Reshaping a nanobody against a bacterial N-acetyltransferase

The starting design is a nanobody modelled against an N-acetyltransferase from Micrococcales, with all three CDR loops resting on a patch of target strands and the loops and helices beside them. Residues are numbered sequentially along each chain, not by an antibody scheme.

Target: MEITVVHDPDLELFEARSSAGDRVGDVTYRRDGDVWDLVGTHVPPELGGRGIASAMLRDVLAQIRAVDGKVRPTCPFVVAYLDRHPDEATRV

Starting design: QVKLQQSGGGLVQPGGSLRLSCAASESISSFNYVGWYRQAPGNQRELVATITSDGIPYYADSVKGRFTISRDNAKNTVYLQMNNLEPGDTAVYYCNLKSWSGSTSRADYWGQGTQVTVSS

The two are predicted to dock like this:
């Protein structure tokens, strides 16, 4: 599935959208300076098993790298992902 | 254009409860996020709670455990149950619907605001 990930600083999340603009997931965070504490990962259950969570997170991490951010992985999904892909974030 | 009508609010003692309602002139089922913000004098508007199109609530840390957001798509209405209110909750509360915009911007719809005052 093709997705677009849009940062929403007012909601403190990154939203994944389908090409039609529908929400297909989000990653929630808390900021502490240059540290992005990734606290939650959500994909609607009917869309599960399609790799959306991994694709969304990859894009989120790229956006955080683009602003020289560091990542604290509080969300268990993010922990597991970064254990497998340590080069995709500066982990704290 | 979506129009929002807020109701509820008012004056309450600390520890009290209020329920805010926000009725939309159109269906809310397709909005990706619906929720409330609040603004106290001299402060920036801040998120209180939002609920996703598939029913997942997100809360500001300051209200977590005390406030509950819900939506009734059949009535095109979003609710905020506010329990154990504190003086720091005193603010004007605004409901907000975040619409899909298709390209680069999200269209936001805002209610008129309702005052909540918590004082002893």
């Amino acid at each position: 599935m093709e997705i677009t990930v849009v940062h929403d600083p007012d909601l403190e999340l990154f939203e994944a959208r389908s090409s039609a603009g529908d929400r297909v997931g989000d990653v929630t965070y808390r900021r502490d300076g240059d540290v992005w504490d990734l606290v939650g990962t959500h994909v609607p259950p009917e869309l599960g098993g399609r790799g959306i969570a991994s694709a969304m997170l990859r894009d989120v991490l790229a956006q955080i790298r683009a602003v020289d951010g560091k990542v604290r992985p509080t969300c268990p999904f993010v922990v597991a992902y970064l254990d497998r892909h340590p080069d995709e974030a500066t982990r704290v | 254009q979506v129009k929002l009508q807020q109701s509820g609010g008012g004056l309450v003692q600390p520890g009290g409860s209020l329920r805010l309602s926000c009725a939309a002139s159109e269906s809310i089922s397709s909005f990706n996020y619906v929720g409330w913000y609040r603004q106290a004098p001299g402060n920036q508007r801040e998120l209180v709670a939002t609920i996703t199109s598939d029913g997942i609530p997100y809360y500001a840390d300051s209200v977590k455990g005390r406030f509950t957001i819900s939506r009734d798509n059949a009535k095109n209405t979003v609710y905020l149950q506010m329990n154990n209110l504190e003086p720091g909750d005193t603010a004007v509360y605004y409901c907000n619907l975040k619409s899909w915009s298709g390209s680069t911007s999200r269209a936001d719809y805002w209610g008129q605001g309702t005052q909540v005052t918590v004082s002893s």

The binder's Y33, in CDR1, and Y58, in CDR2, both lie against the target's L13 and hydrogen bond to its D26. Charged pairs surround them: binder D54 with target R23, binder D61 with target R30, and binder R106 with target D8 and E15. All the structures and binding changes here are computed predictions, not observations. Each trial alters the running best, which at first is this design.

The first trial makes the changes Y33N, Y59Q and W100I. Y33 packs against the target's L11, L13, E15 and R23, the backbone of Y59 in CDR2 hydrogen bonds to target R30, and W100 in CDR3 rests on target A20 and G21. Looking at this set, the predicted binding verdict is strongly unfavorable. The variant has no reliable pose, so its contacts are unknown. Asparagine probably cannot cover the leucines as a ring does, though any of the changes could contribute.

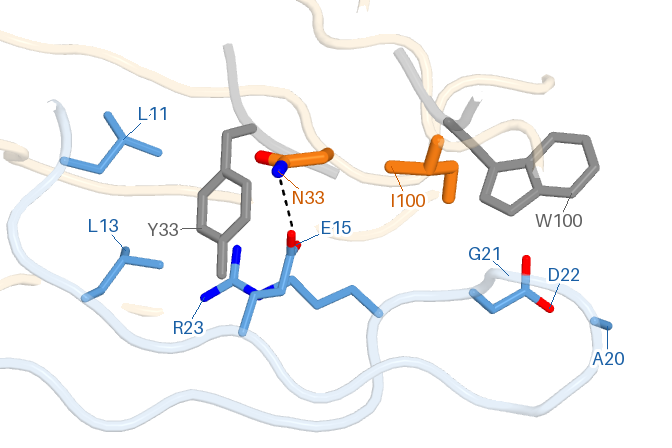
Y33N and W100I near target L11, L13, G21 and R23, with old side chains gray, new ones orange and target residues blue. The close-ups each come from a single predicted structure, whose polar contacts are dashed; the text follows the consensus of the predictions, so the two can differ.

The next trial pairs Y33H with S53D. Y33 supplies packing and a hydrogen bond to target D26, while S53 in CDR2 only grazes target R23. When it comes to this pair, predicted binding gets much worse, with no dependable placement. An aspartate near arginine looks attractive, but histidine is shorter and more polar than tyrosine and may not span the same surface.

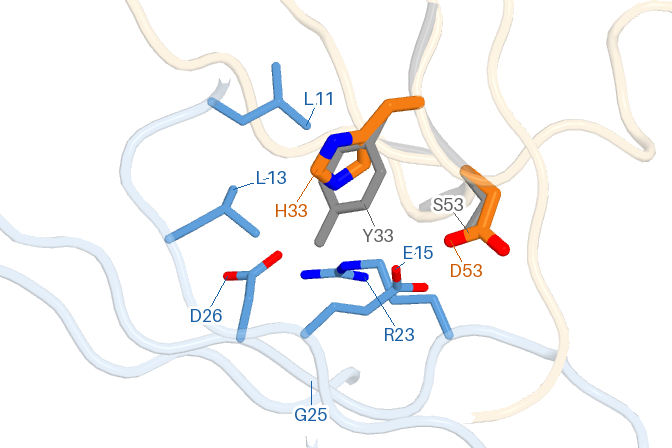
Y33H and S53D overlaid on the earlier pose, near target L13, R23 and D26.

Then come I56L, Y58N and R106F. In CDR2, I56 leans on target H42 and Y58 on target L13, D26 and T28. In CDR3, R106 forms salt bridges to target D8 and E15. Applied to this binder, these changes are predicted to be highly detrimental, and the pose becomes uncertain. Removing both a ring and a charge partner plausibly weakens separate parts of the interface.

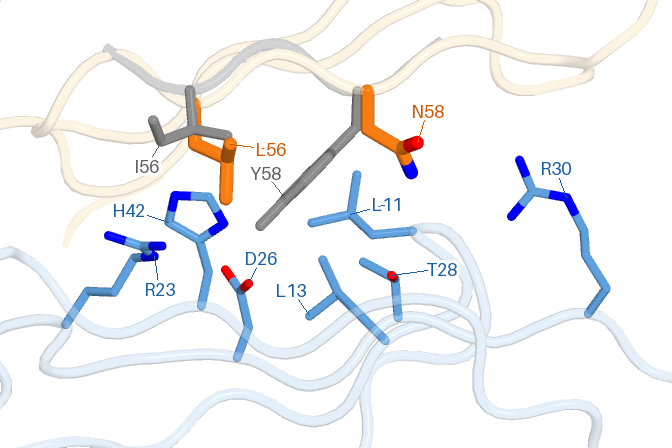
Y58N and I56L overlaid on the earlier pose, near target D26, T28 and H42.

N32T and T52A follow. N32 in CDR1 hydrogen bonds to target E15 and the backbone of G21, and both it and T52 in CDR2 touch target R23. The computed verdict is strongly unfavorable, without a convincing pose. The shorter side chains may leave the arginine less well supported.

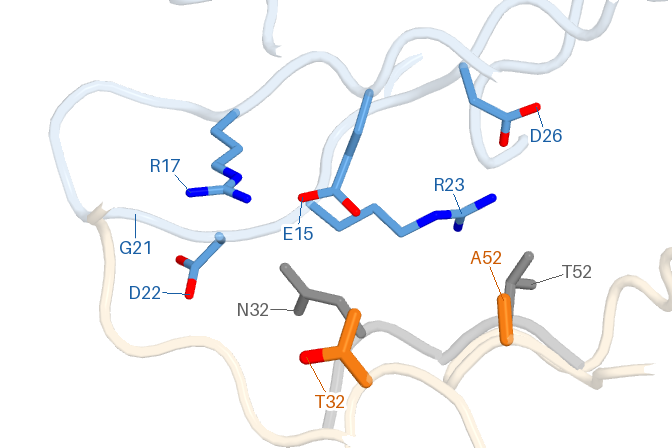
N32T and T52A near target E15, G21 and R23.

Another trial combines V34A in CDR1 with D108E in CDR3. Neither original residue has steady contact with the target. Predicted binding gets much worse, and the complex is no longer placed with confidence. Contacts do not explain this, although an effect on the nanobody's own core or loop shape is possible.

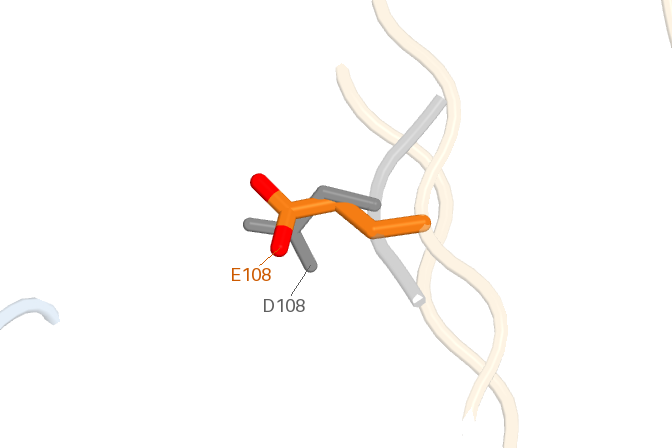
D108E overlaid on the earlier pose, with no target residue close enough to draw.

Next are T52Q and R106A. T52 touches target R23, and R106 pairs with target D8 and E15 while lying near the like-charged R17. The changes are predicted to be very harmful to binding, and no trustworthy pose emerges. Any relief from repulsion by R17 may be outweighed by losing the salt bridges, though the longer glutamine could also be responsible.

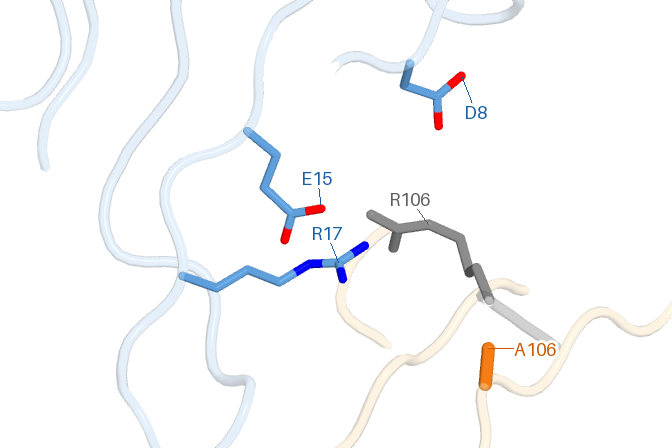
R106A overlaid on the earlier pose, near target D8, E15 and R17.

D54Y and Y58M both alter CDR2. D54 pairs with target R23 and touches P44, and Y58 hydrogen bonds to target D26. Looking at these changes, the modelled verdict is heavily unfavorable, and the placement is unresolved. Tyrosine lacks the charge for a salt bridge and methionine is a poor hydrogen bonding partner, so either loss could matter.

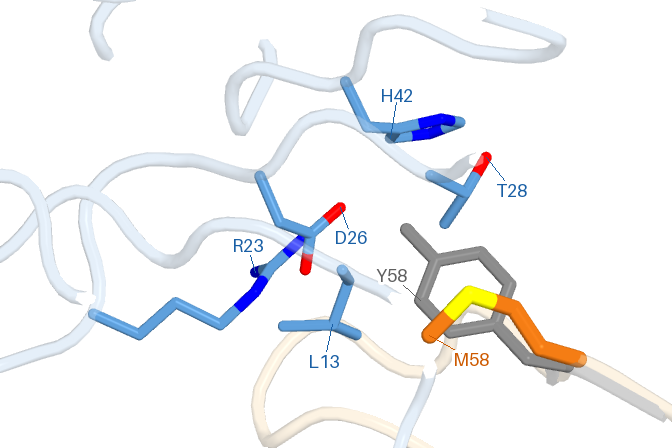
Y58M overlaid on the earlier pose, near target L13, D26 and T28.

The following trial makes Y33M, T50S and T52S. Y33 and CDR2's T50 both contact target L11, while T52 contacts target R23. Binding is expected to get far worse, again without a settled pose. Each serine drops a methyl group, and methionine keeps hydrophobic bulk without the flat ring or hydroxyl, so the fit probably loosens.

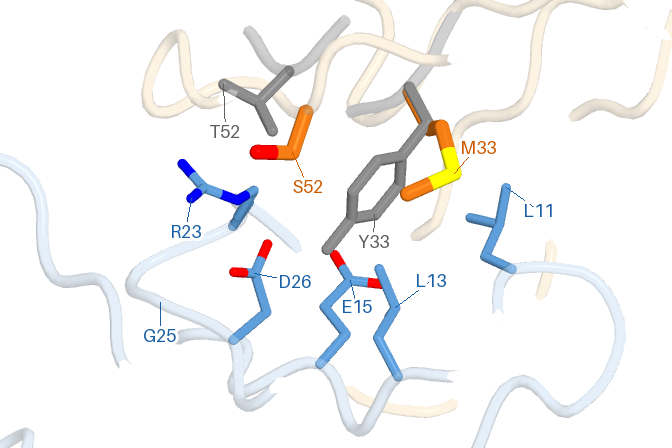
Y33M and T52S overlaid on the earlier pose, near target L11, L13 and R23.

Y33F comes with T52F. Both original residues touch target R23, and Y33 also hydrogen bonds to target D26. Applied together, the changes are predicted to be severely detrimental, leaving no credible pose. F33 keeps the ring but lacks the hydroxyl, and F52 may crowd a spot that held a small residue. The two effects cannot be separated.

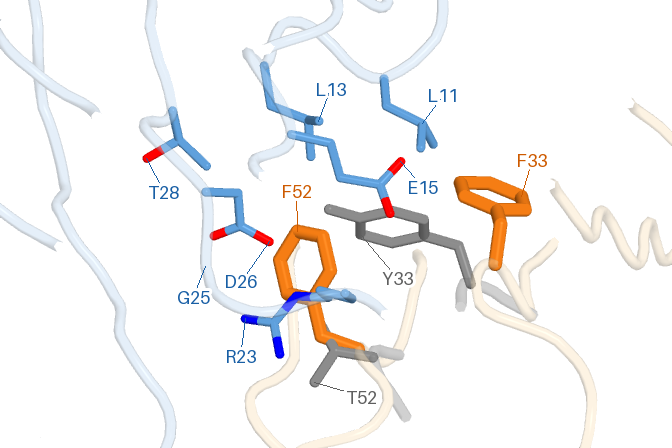
Y33F and T52F overlaid on the earlier pose, near target L13, R23 and D26.

Now CDR2 receives D54L, I56L and Y58F, at positions that meet the target's R23, H42 and D26 respectively. The predicted verdict is strongly unfavorable, and the model cannot place the binder reliably. A likely reason is that nonpolar side chains now stand where charged target residues had polar partners.

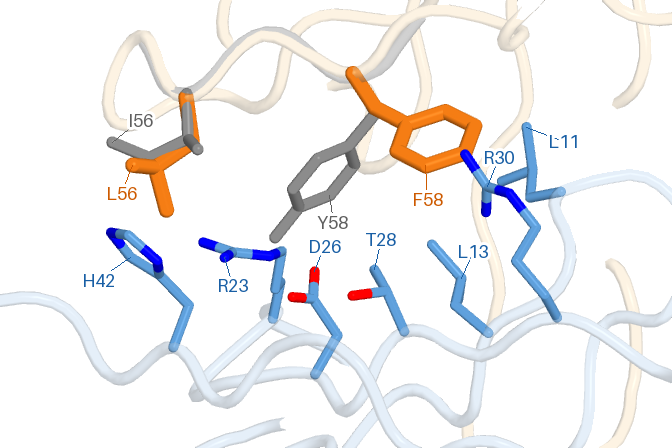
Y58F and I56L overlaid on the earlier pose, near target D26, T28 and H42.

N32V is then paired with Y58F. N32 hydrogen bonds to target E15 and G21, and Y58 to target D26. When it comes to this pair, computed binding gets much worse, with the pose in doubt. Both replacements keep roughly the original size but cannot make side-chain hydrogen bonds, which suggests that shape alone is not enough here.

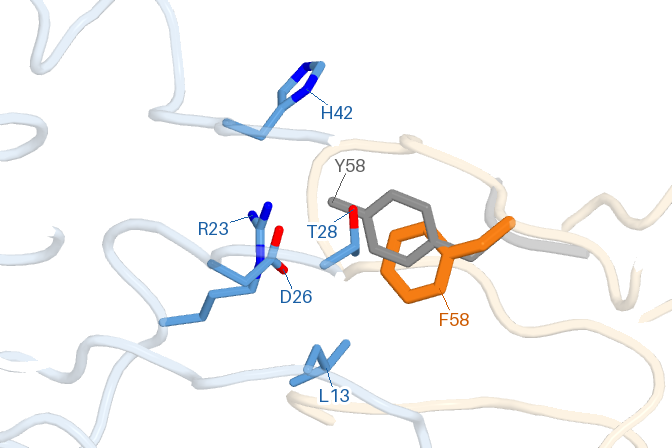
Y58F overlaid on the earlier pose, near target L13, D26 and T28.

The next trial makes T52N, Y58H and Y59F. T52 rests on target R23, Y58 on target L13, D26 and T28, and Y59 holds target R30 through its backbone. These changes are predicted to be beneficial for binding, and all are carried forward as the new running best.

H58 keeps the packing on T28 and hydrogen bonds to target E12 in place of D26. N52 only brushes target R23, D26 and H42, and F59 keeps the backbone bond, which needs no hydroxyl. Elsewhere, binder Y33 gains a hydrogen bond to R23 and packing on D26, and framework Y37 bonds to the backbone of target D10. Binder N32 loses its bond to G21, and L47 and T50 ease off target L11. Histidine offers both a ring and polar atoms, which may suit position 58, but the interface shifts as a whole and no single change can take the credit.

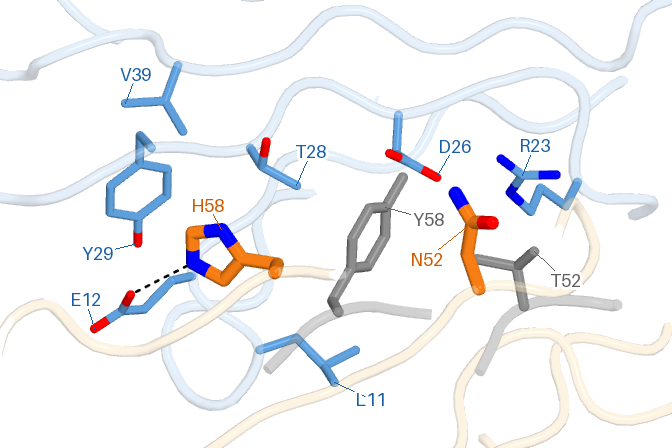
Y58H and T52N near target E12, R23, D26 and T28.

On this new background come T50M and D54Y. T50 now just skims target L11, while D54 still pairs with target R23 and touches P44. Looking at the pair, the predicted verdict is strongly unfavorable, with no reliable pose. D54Y again removes a salt bridge, and methionine may be too long for the space beside L11.

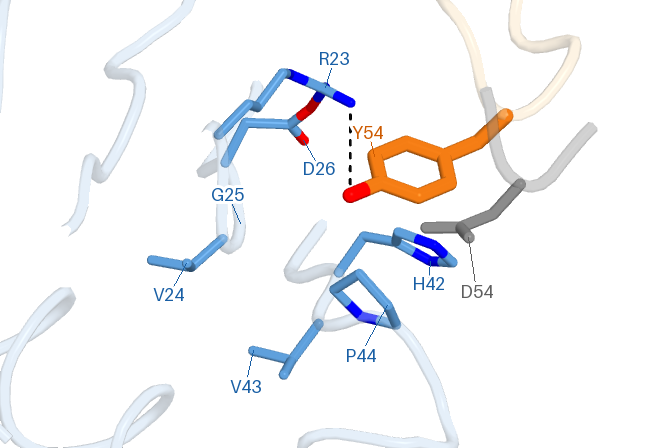
D54Y near target R23, H42 and P44.

I56T is next, together with the reversions H58Y and F59Y. I56 packs against target H42, H58 meets target E12 and T28, and F59's backbone bonds to target R30. Predicted binding gets far worse, and the placement is uncertain. Both tyrosines were present in the starting pose, so the trouble may lie in the smaller, more polar T56, or in how Y58 fits alongside N52.

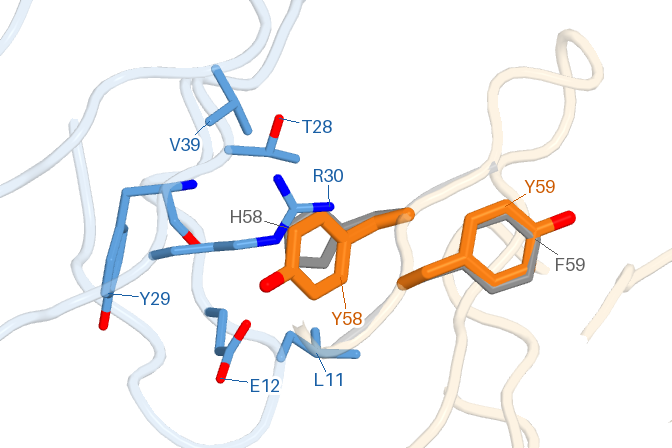
H58Y and F59Y overlaid on the earlier pose, near target E12, T28 and R30.

Then come D54E and W100T. D54 pairs with target R23 and touches P44. In the running best, W100 lies against target E15 and R17 and hydrogen bonds to the backbone of G21. Applied to this binder, the changes are predicted to be beneficial, and both join the running best.

E54 preserves the salt bridge and the P44 contact. T100 gives up the tryptophan's contacts and hydrogen bonds to E15, while framework K64 stops packing against target R30. Glutamate's extra reach may help, or a small hydroxyl may suit this charged patch better than a large ring. Neither change is tested alone.

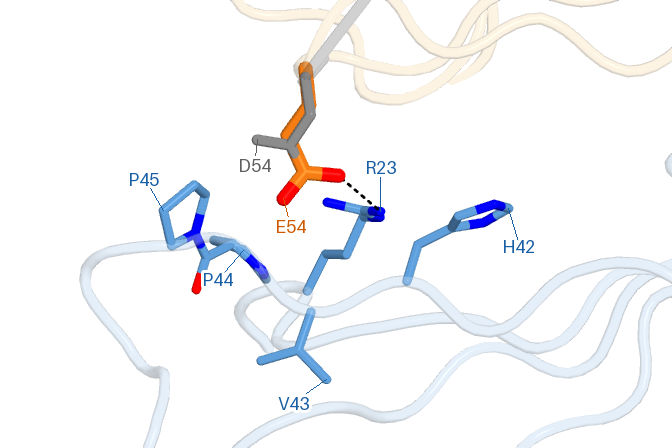
D54E near target R23 and P44.

N32E and E54N follow. N32 packs against target R23, and E54 forms a salt bridge with it and touches target P44. With this pair, modelled binding gets worse. E32 still packs on R23 but gains no salt bridge, while N54 makes only a hydrogen bond to it and loses P44. The negative charge appears more useful at position 54 than at 32.

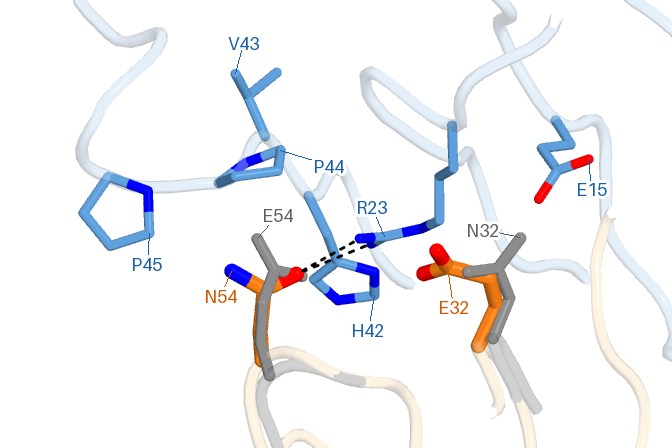
E54N and N32E near target E15, R23 and P44.

Another trial makes F59R and T100I. F59's backbone bonds to target R30, and T100 bonds to target E15. The predicted binding verdict is unfavorable. R59 retains the backbone bond, but I100 has no steady target contact. The missing hydroxyl is a likely cause, although a positive charge added near R30 could contribute.

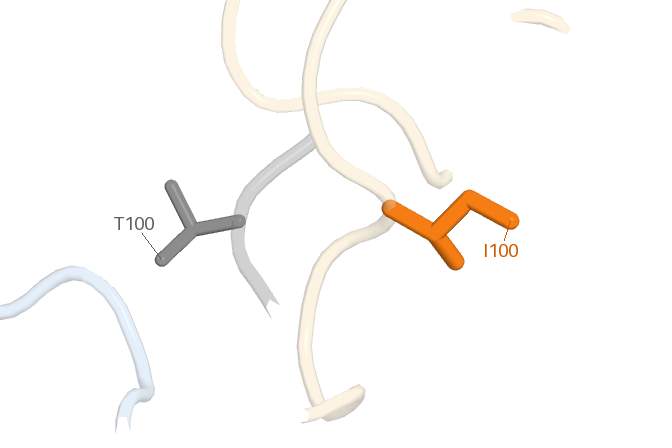
T100I with the old binder overlaid on the new pose, and no target residue close enough to draw.

Next come E54N, I56T and R106F. E54 pairs with target R23, I56 rests on target H42, and R106 pairs with target D8 and E15. Binding is expected to get much worse, with no dependable pose. E54N kept a pose when paired with N32E, so the larger drop points toward I56T, R106F or the accumulated losses.

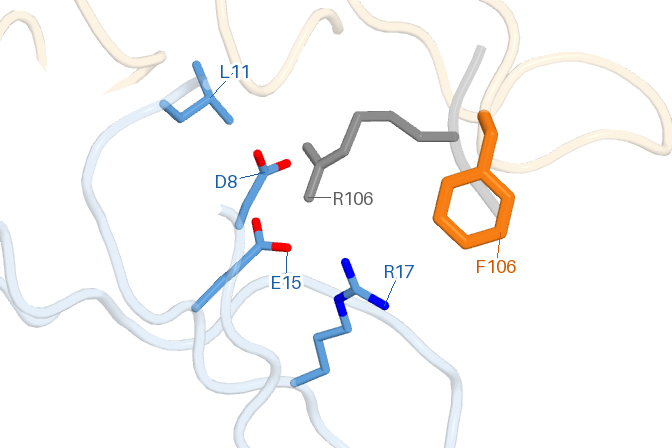
R106F overlaid on the earlier pose, near target D8, E15 and R17.

N52E, F59D and K98M are then tried together. N52 lightly touches target R23, D26 and H42, F59's backbone bonds to target R30, and K98 in CDR3 packs against target L11. The changes are predicted to be highly detrimental, and the pose is unresolved. Each makes the binder more negative against an already acidic surface, and E52 may be repelled by D26 in particular.

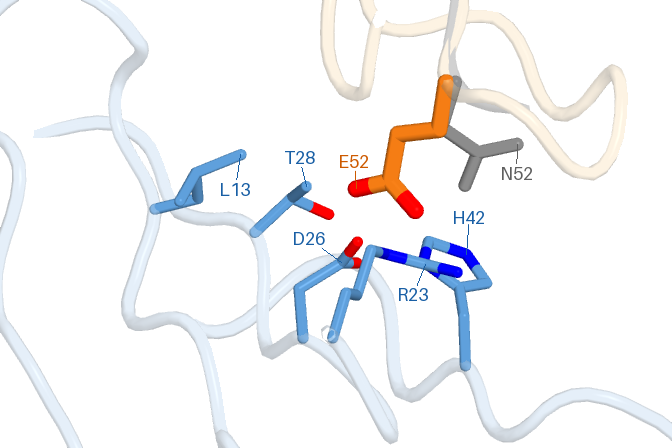
N52E overlaid on the earlier pose, near target R23, D26 and H42.

The best design overall carries T52N, D54E, Y58H, Y59F and W100T. It is predicted to bind far better than the start, with a confidently modelled interface.

Final design: QVKLQQSGGGLVQPGGSLRLSCAASESISSFNYVGWYRQAPGNQRELVATINSEGIPHFADSVKGRFTISRDNAKNTVYLQMNNLEPGDTAVYYCNLKSTSGSTSRADYWGQGTQVTVSS

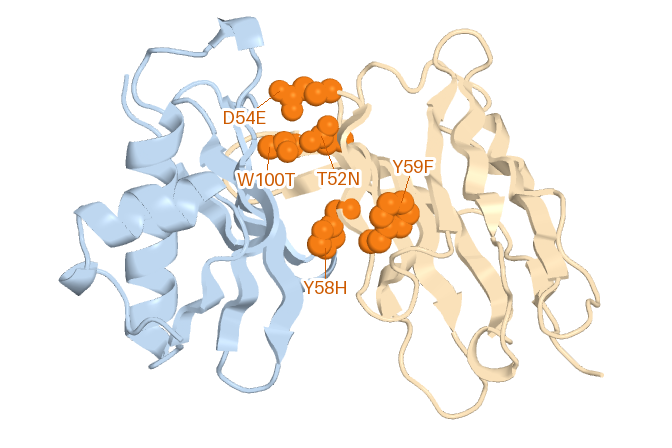
The final complex, with the target pale blue, the binder pale orange and the side chains that differ from the start as orange spheres.

The predictions favor a binder that covers the target's L11 and L13 while giving the surrounding charges polar partners. Tyrosine at binder position 33 does both, packing on the leucines and hydrogen bonding to target E15, R23 and D26. Around it, they favor an acid at 54 for target R23, isoleucine at 56 against H42, histidine at 58 for E12 and T28, a small hydroxyl side chain at 100 for E15, and arginine at 106 for D8 and E15. Position 59 holds target R30 through its backbone, and framework Y37 adds a bond to the backbone of target D10.

They disfavor replacing Y33, removing the charge at 54 or 106, and putting nonpolar side chains at 32 or 58 or isoleucine at 100. Even residues away from the target, such as the binder's V34 and D108, may not be free to change. Because every trial combines changes, these preferences are inferences from the pattern as a whole.